An arginine set between a proline and a glycine, in a loop near the end of the chain, is the landmark of this site on gamma-glutamylcyclotransferase from Pseudomonadota. The binder is an antibody Fv. Structures and binding changes alike are computed, with a model judging predicted interfaces, and nothing is measured.

Target: MNDRLFVYGTLLPGSPHPLARRLAAESDDLGPAQVPGLLYDLGGYPGLRHQPGTPARVQGRLLRLHDPGRSLPWLDAYEGCSPRDPRPHEYRRVELPVQTAQGDRVTAWAWLWQGLPRGRLIAGGDWLASVSRGES

Starting Fv: VH: QVQLQQPGAELVKPGASVKLSCKASGYTFTYFNMNWVKQRPGQGLEWIGNIVSYEDETHYNEKFKNKATLTVDTSSSTAYMQLSSLTSDDSAVYYCANYDTYDGYWGQGTLVTVSA VL: DIVMTQAAPSVPVTPGESVSISCRSSKSLVLTKGGTYLYWFLQRPGQSPQLLIYRASNRYSGVPDRFSGSGSGTAFTLRISRVEAEDVGVYYCLQDTRYPDTFGAGTKLELK

Co-folded model of the target and the binder:
Amino acid sequence: MNDRLFVYGTLLPGSPHPLARRLAAESDDLGPAQVPGLLYDLGGYPGLRHQPGTPARVQGRLLRLHDPGRSLPWLDAYEGCSPRDPRPHEYRRVELPVQTAQGDRVTAWAWLWQGLPRGRLIAGGDWLASVSRGES
Amino acid sequence: QVQLQQPGAELVKPGASVKLSCKASGYTFTYFNMNWVKQRPGQGLEWIGNIVSYEDETHYNEKFKNKATLTVDTSSSTAYMQLSSLTSDDSAVYYCANYDTYDGYWGQGTLVTVSA
Amino acid sequence: DIVMTQAAPSVPVTPGESVSISCRSSKSLVLTKGGTYLYWFLQRPGQSPQLLIYRASNRYSGVPDRFSGSGSGTAFTLRISRVEAEDVGVYYCLQDTRYPDTFGAGTKLELK
């Protein structure tokens, strides 16, 4: 089972969300990474739309899960795409290629937004930067 | 400040087509979403469709699928809606609107009058 | 399609009164992480709509604090405390959770 995870939102290291701390305890932070795509501000949380052909990039981090069989089920529940969550699911877990800061291309798990494309993109694809600038 | 500029009025004959414009300013213009909304005199608001340039997608209310065609010129930050085979039922004010998770901007509307 | 219902087509009001305007959806508008894409717009006579409330309960910048939105799921309320003459017009709710986007039929606020 793939142990690589790409995080880009509320589960980023340094996020105040309690589950970000749980994820940090269950993983190693392998550093900055990015994917081609669009990052939507869904109203206090982001949604990633993967677009391999776009020049736009979504900024995040690559993690190595200590035990993907333990971590992925609760991550799916948090994202609302566990087998018990009602359909249609708003997020879908996929494997996708991630570009690391070292120039490597790594296949990692990520959750993609499946809802309507909302009208506000996050400039630069950087969730924490957008939150720290303030939702004025 | 975001502004959506629409021409005030169009007078057209039955059976003709008209192409309505909506020029956006005060916005990052590489990609944008634009909704189009119909309002007949004294009536409510009806969503026609949108163009989501971020995704290169166009979505239509089924009621308007064979009436309206939505396009965008990103270089001029202008959205267009073409209405075809006009009848008196198409006489209305047509708005362009950008509404999202934090904002909602509307043009002033274009009054389309279909008259012989 | 999600049907948006504003049961009252008009509400007569005396300036200084408080009023509430209802909007109900035929399906829940709540997303997995709690997002609710429900808007309130005011259309004053002869004008285009203007945003009052976004995501059910957030007052748009520049909207007076006598306007407030509440509700979740399928039932939503716009409350206007101490109505002023400038508040006359038609109030629409809108959802854009699922295509097609749908508006309520509108509720006209009228002076008695």
């Amino acid at each position: 089972m793939n142990d690589r995870l790409f995080v880009y939102g509320t589960l980023l290291p340094g996020s105040p969300h309690p589950l970000a701390r749980r994820l940090a305890a269950e993983s190693d932070d392998l550093g900055p990474a990015q994917v081609p795509g669009l990052l939507y501000d869904l109203g206090g949380y982001p949604g990633l739309r993967h677009q391999p052909g776009t020049p736009a990039r979504v900024q995040g981090r690559l993690l190595r899960l200590h035990d993907p069989g333990r971590s992925l089920p609760w991550l799916d529940a948090y994202e609302g795409c566990s087998p018990r969550d009602p359909r249609p699911h708003e997020y879908r877990r996929v494997e996708l290629p991630v570009q690391t800061a070292q120039g490597d291309r790594v296949t990692a798990w990520a959750w993609l937004w499946q809802g309507l494309p909302r009208g506000r993109l996050i400039a630069g694809g950087d969730w924490l930067a957008s939150v720290s600038r303030g939702e004025s | 400040q975001v502004q959506l500029q629409q021409p005030g009025a169009e007078l057209v004959k039955p059976g003709a087509s008209v192409k309505l414009s909506c020029k956006a300013s005060g916005y990052t213009f590489t990609y944008f979403n634009m909704n189009w909304v119909k309002q007949r005199p004294g009536q409510g608001l009806e969503w026609i469709g949108n163009i989501v340039s971020y995704e290169d997608e166009t979505h239509y209310n089924e009621k308007f699928k064979n009436k309206a065609t939505l396009t965008v010129d990103t270089s001029s930050s202008t959205a267009y809606m073409q209405l075809s085979s006009l009848t008196s039922d198409d006489s209305a004010v047509y708005y362009c609107a950008n509404y999202d998770t934090y904002d909602g901007y509307w043009g002033q509307g274009t009054l389309v009058t279909v008259s012989a | 399609d999600i049907v948006m219902t504003q049961a009252a087509p008009s509400v007569p009001v005396t300036p200084g009164e408080s009023v509430s305007i209802s909007c109900r959806s035929s399906k829940s508008l709540v997303l997995t992480k709690g997002g609710t894409y429900l808007y309130w717009f005011l259309q004053r006579p002869g004008q285009s709509p203007q945003l009052l409330i976004y995501r059910a309960s957030n007052r748009y910048s520049g909207v007076p604090d006598r306007f407030s939105g509440s509700g979740s799921g399928t039932a939503f309320t716009l409350r206007i405390s101490r109505v002023e003459a400038e508040d006359v017009g038609v109030y629409y709710c809108l959802q854009d959770t699922r295509y097609p986007d749908t508006f309520g039929a509108g509720t006209k606020l009228e002076l008695k």

Numbering is sequential along each chain. Binder residues carry VH or VL, and the others belong to the target. Initially, the landmark Arg118 pairs with VL Asp96, Arg120 with VH Asp100 and VH Asp103, and Arg49 with VH Glu55, while VL Lys33 reaches Glu79. Each trial is compared with the working design, the best so far.

The first trial, VH V52I + VL G35S, comes out ahead in the prediction and becomes the working design. VH Ile52 packs on Pro117 as valine did. VL Gly35 made a backbone hydrogen bond to Tyr45, whereas serine packs on that residue and bonds to the Leu42 backbone. VH Asn35 also gains a hydrogen bond to Arg118. Either replacement could be responsible.

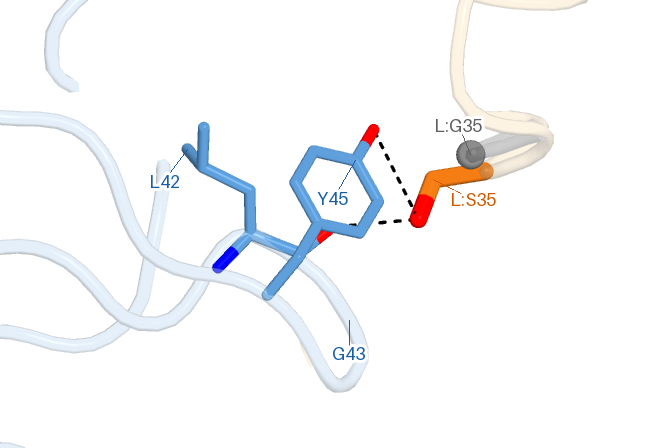
VL G35S beside Leu42, Gly43 and Tyr45, with the old side chain gray, the new one orange and target residues blue. The close-ups each come from a single predicted structure, whose polar contacts are dashed; some don't hold up in repeat predictions, and the text doesn't count them.

With VH Y54V + VH E55Q, the modelled interaction gets weaker. VH Tyr54 spanned Leu38, Tyr40 and Leu121, but valine reaches only Leu38. Glutamine still hydrogen-bonds to Tyr40 and Arg49, yet gives up the glutamate's salt bridge and its bond to Gln51. Lost coverage and lost charge are both plausible causes.

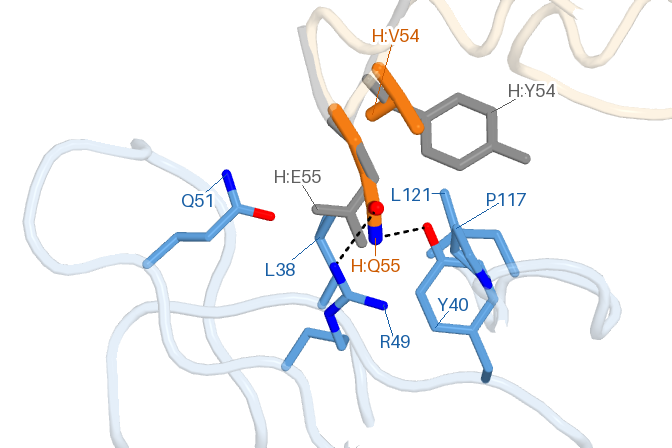
VH Y54V + VH E55Q near Leu38, Tyr40, Arg49, Gln51, Pro117 and Leu121.

VL S35H falls far behind in the prediction. Histidine packs on Gly43 and Tyr45 and shifts the hydrogen bond from the Leu42 backbone to that of Gly43. Despite gains elsewhere, VH Thr101 loses its bond to the Asp41 backbone and VL Lys33 stops packing on Glu79. The bulky ring probably unsettles its neighbours.

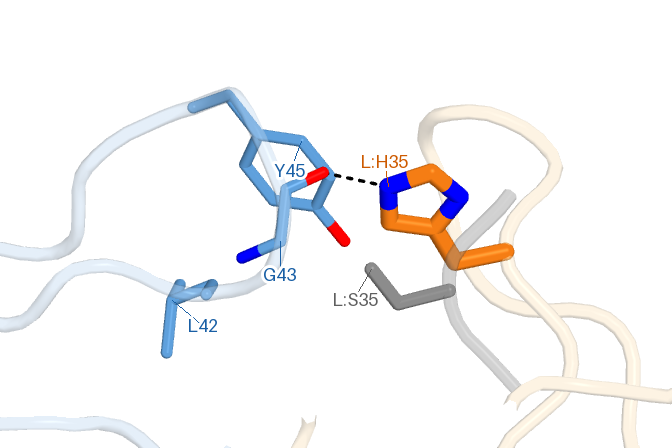
VL S35H beside Leu42, Gly43 and Tyr45.

For VH F29S + VL S35G, the modelled interaction is much weaker. VH position 29 has no steady target contact with either side chain. Glycine gives up the serine's bond to Leu42 and only grazes Tyr45, and VH Tyr31 loses Leu121. This suggests the serine is useful, though the VH replacement may contribute indirectly.

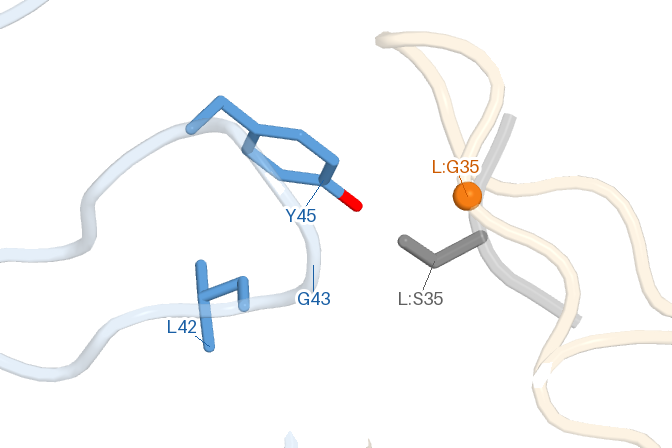
VL S35G beside Leu42, Gly43 and Tyr45.

VH F29H + VH Y54K leaves the prediction about level, so the working design stays. VH position 29 again makes no steady contact. Lysine keeps the tyrosine's packing on Leu121, presumably through its long hydrocarbon stem, but loses Leu38 and Tyr40. An aromatic ring therefore seems optional at VH position 54.

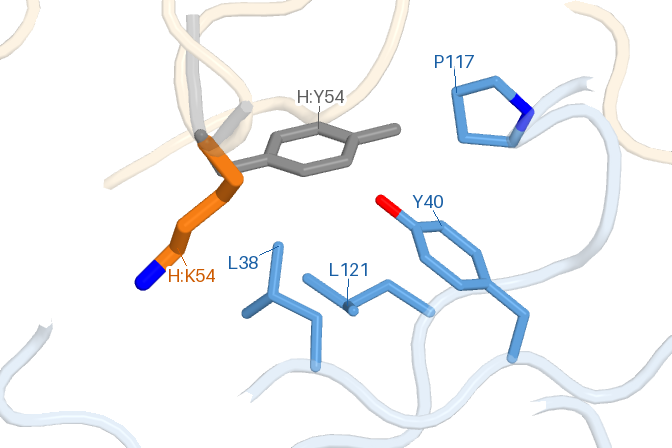
VH Y54K near Leu38, Tyr40, Pro117 and Leu121.

The trial of VH T101S + VL L31H + VL K33S + VL Y99F comes out far behind, with no reliable pose predicted. Previously, VH Thr101 bonded to the Asp41 and Arg120 backbones, VL Leu31 packed on Glu90 and VL Tyr99 on Leu116. VL Lys33 lay against Tyr45, Tyr78 and Tyr91 while pairing with Glu79. Serine lacks that reach and charge, making it a suspect, but only one of several.

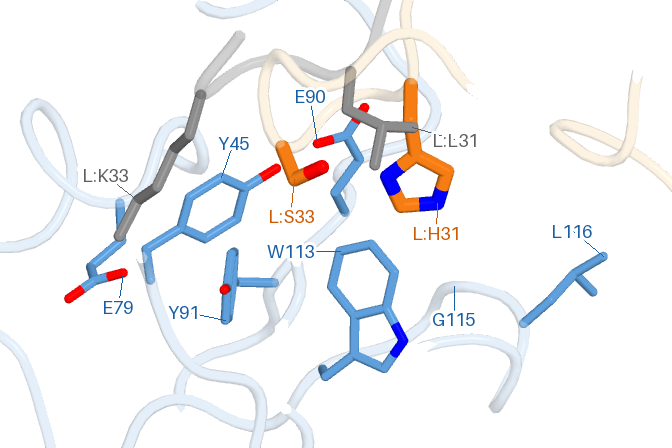
VL K33S + VL L31H, laid onto the earlier design's pose, near Tyr45, Glu79, Glu90, Tyr91, Trp113 and Leu116.

VH E55D + VL L31I + VL K33R + VL G34Q also lands far behind in the prediction, without a trustworthy pose. Charges are preserved, but aspartate is shorter than the glutamate that reached Arg49, and arginine has a broader tip than the lysine among the tyrosines. Isoleucine alters the branching beside Glu90, and glutamine adds bulk near Tyr45. Any of these could spoil the fit.

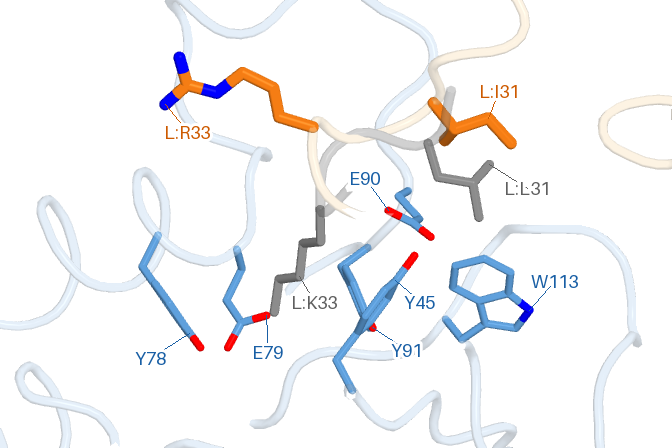
VL K33R + VL L31I near Tyr45, Tyr78, Glu79, Glu90, Tyr91 and Trp113.

VL R98Y weakens the modelled interaction. The arginine only brushed Leu116, and tyrosine makes similarly faint contact with Leu116 and Pro88. VL Thr32 and VL Lys33 actually gain contacts, so the interface does not explain the decline.

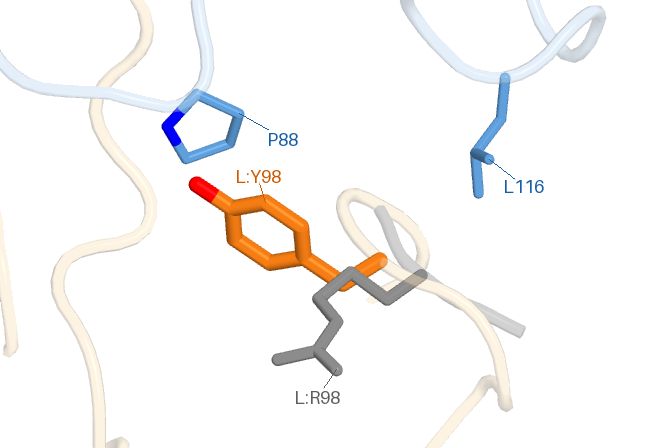
VL R98Y near Pro88 and Leu116.

In the next trial, VH Y99L + VL Y99N, the design drops far behind in the prediction. VH position 99 hardly meets Arg118 before or after, but the small, polar VL Asn99 largely loses the tyrosine's packing on Leu116. Arg118 also loses its bond to VH Asn35 and its packing with VL Asp96. New contacts elsewhere do not compensate, and the tyrosines may help shape the surface that receives this loop.

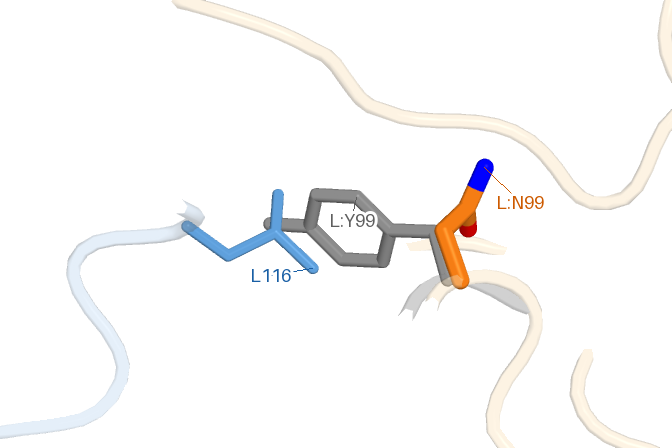
VL Y99N beside Leu116, with the old binder laid onto the new pose.

VL S35H + VL Y99E makes the modelled interaction far weaker, and no dependable pose emerges. Histidine was already costly alone, so the glutamate's share is unknown, although a charge is a poor chemical match for Leu116, where the tyrosine packed.

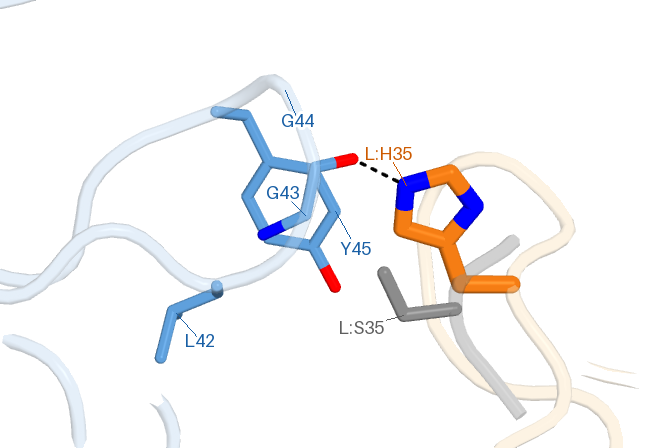
VL S35H beside Leu42, Gly43, Gly44 and Tyr45.

VL S35P ends up far behind, again with no convincing predicted pose. Proline lacks the hydroxyl with which serine bonded to the Leu42 backbone. It also removes a backbone NH and restricts the loop's shape, which may disturb the approach to Tyr45.

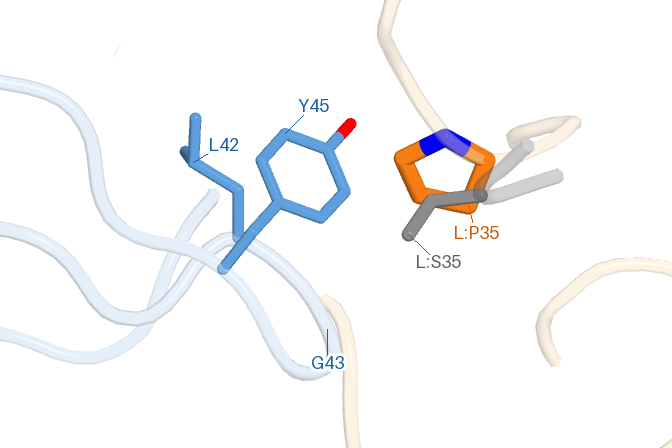
VL S35P beside Leu42, Gly43 and Tyr45.

With VL D96G, the modelled interaction gets stronger, and this becomes the working design. The aspartate's packing and salt bridge with Arg118 give way to a hydrogen bond from the glycine backbone. VH Tyr99 now packs on Arg118, while VH Asn35 loses its bond to it. Removing the side chain may give the arginine room to settle, which here seems to outweigh a charge pair.

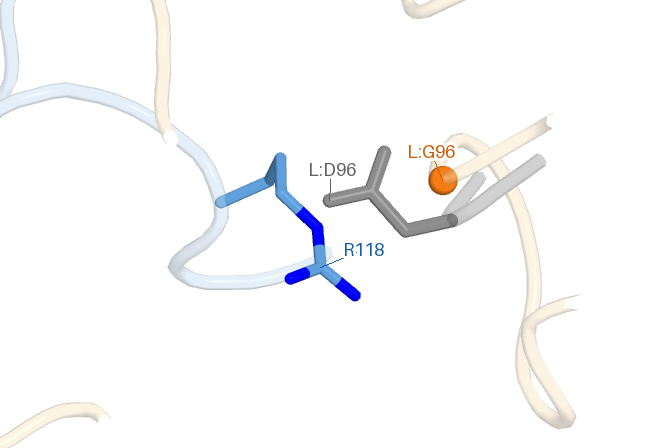
VL D96G beside Arg118.

VH G104A makes no appreciable difference to the prediction and is not kept. Neither residue has a steady target contact, and the loss of a hydrogen bond from VL Ser35 to Tyr45 carries no evident cost.

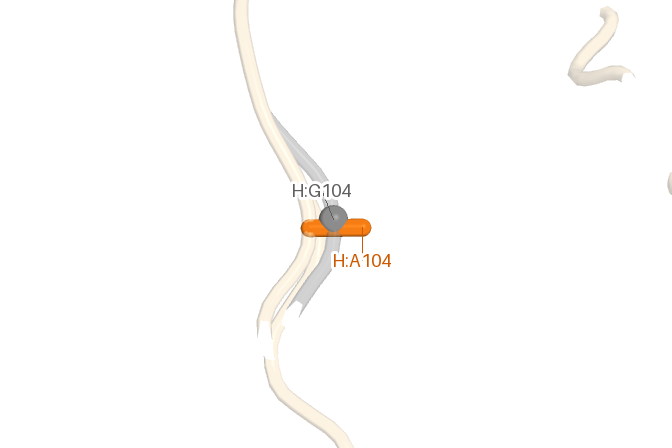
VH G104A, with no target residue close enough to be drawn.

VH Y31E + VL Y37M comes out roughly even in the prediction, leaving the working design unchanged. Glutamate packs on Leu121 as tyrosine did. VL Tyr37 bonded to the Leu42 backbone and packed on Arg118, whereas methionine only skims both. Arg118 trades its bond to VL Gly96 for one to VH Asn35, and gains and losses appear to cancel.

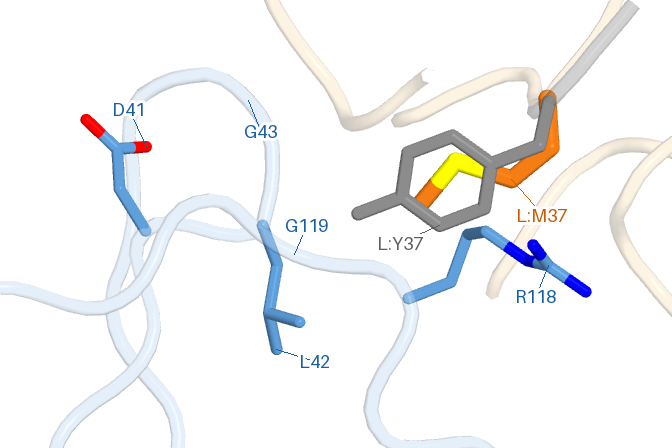
VL Y37M near Asp41, Leu42, Gly43, Arg118 and Gly119.

VH F29S + VH G104A + VL Y37M + VL T97L moves ahead in the prediction, and the whole set enters the working design. Neither VH position has steady target contact, and VL position 97 still only grazes Leu116. Methionine loses the bond to Leu42 but packs on Arg118. Although the VL Gly96 bond goes, VH Asn33 now bonds to the Pro117 backbone, VH Asn35 to Arg118, and VH Thr101 to Arg118 backbone to backbone. The loop seems better seated, but no single replacement can take the credit.

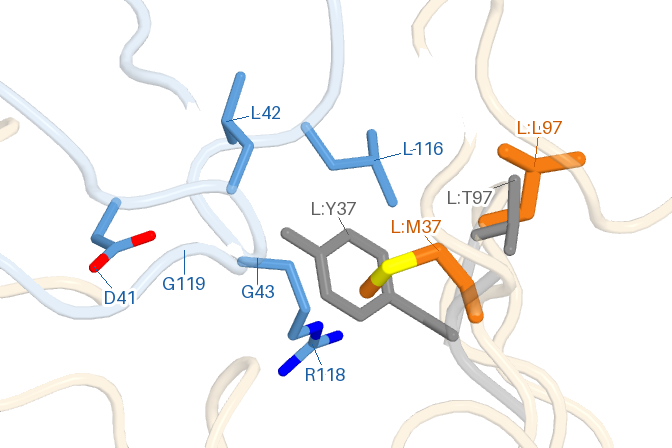
VL Y37M + VL T97L near Asp41, Leu42, Gly43, Leu116, Arg118 and Gly119.

VH N33Y comes out behind in the prediction. The asparagine's bond to the Pro117 backbone disappears, and tyrosine scarcely reaches Arg118. That arginine regains VL Gly96 but loses VH Asn35 and VH Tyr99, while VH Asp100 stops packing on Arg120. The ring is probably too large for this polar spot.

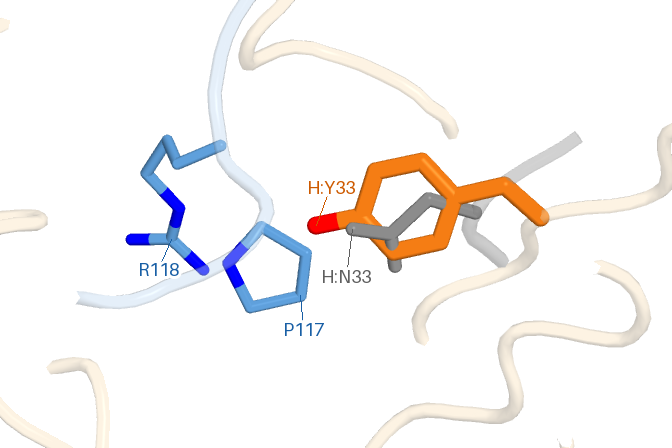
VH N33Y beside Pro117 and Arg118.

Under VH I52E + VH T101S + VL S35R + VL R55L, the modelled interaction gets much weaker. VH Glu52 adds a salt bridge to Arg49, but neighbouring VH Tyr54 and VH Glu55 lose contacts with Tyr40. VH Ser101 loses the threonine's contacts with Gly119 and Arg120, VL Arg35 forfeits the serine's bonds to the Leu42 and Gly43 backbones, and VL Leu55 retains little of the packing on Gly43. The new charge pair apparently cannot offset these losses.

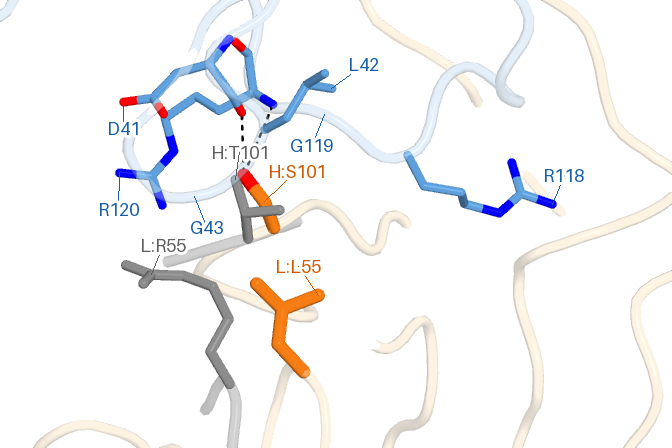
VH T101S + VL R55L near Asp41, Leu42, Gly43, Arg118, Gly119 and Arg120.

The best design overall carries VH F29S + VH V52I + VH G104A + VL G35S + VL Y37M + VL D96G + VL T97L. It stands far ahead of the start in the prediction, with a confidently modelled interface.

Final Fv: VH: QVQLQQPGAELVKPGASVKLSCKASGYTSTYFNMNWVKQRPGQGLEWIGNIISYEDETHYNEKFKNKATLTVDTSSSTAYMQLSSLTSDDSAVYYCANYDTYDAYWGQGTLVTVSA VL: DIVMTQAAPSVPVTPGESVSISCRSSKSLVLTKGSTMLYWFLQRPGQSPQLLIYRASNRYSGVPDRFSGSGSGTAFTLRISRVEAEDVGVYYCLQGLRYPDTFGAGTKLELK

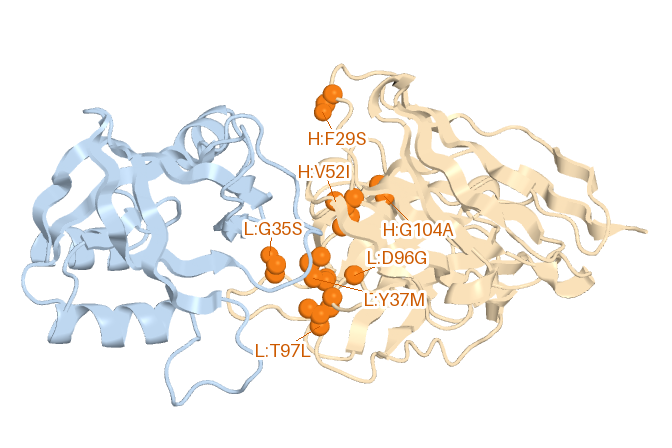
The final complex, with the target pale blue, the binder pale orange and side chains that differ from the start as orange spheres.

The predictions favor a roomy cradle for Arg118: glycine at VL 96, packing from VH Tyr99 and VL Met37, a hydrogen bond from VH Asn35 and a salt bridge from VL Asp101. Around it, they favor small polar side chains that bond to the target's backbone, namely VH Asn33 at Pro117, VH Thr101 at Asp41 and Arg120, and VL Ser35 at Leu42 and Gly43.

The best design also keeps acids facing Arg49 (VH Glu55, VH Glu57) and Arg120 (VH Asp100, VH Asp103), VL Lys33 among the tyrosines by Glu79, and hydrophobic cover from VH Ile52 on Pro117 and VL Tyr99 on Leu116, though none of these is tested alone. The clearest things to avoid are histidine or proline at VL 35, tyrosine at VH 33 or VL 98, and the assumption that another salt bridge must strengthen predicted binding.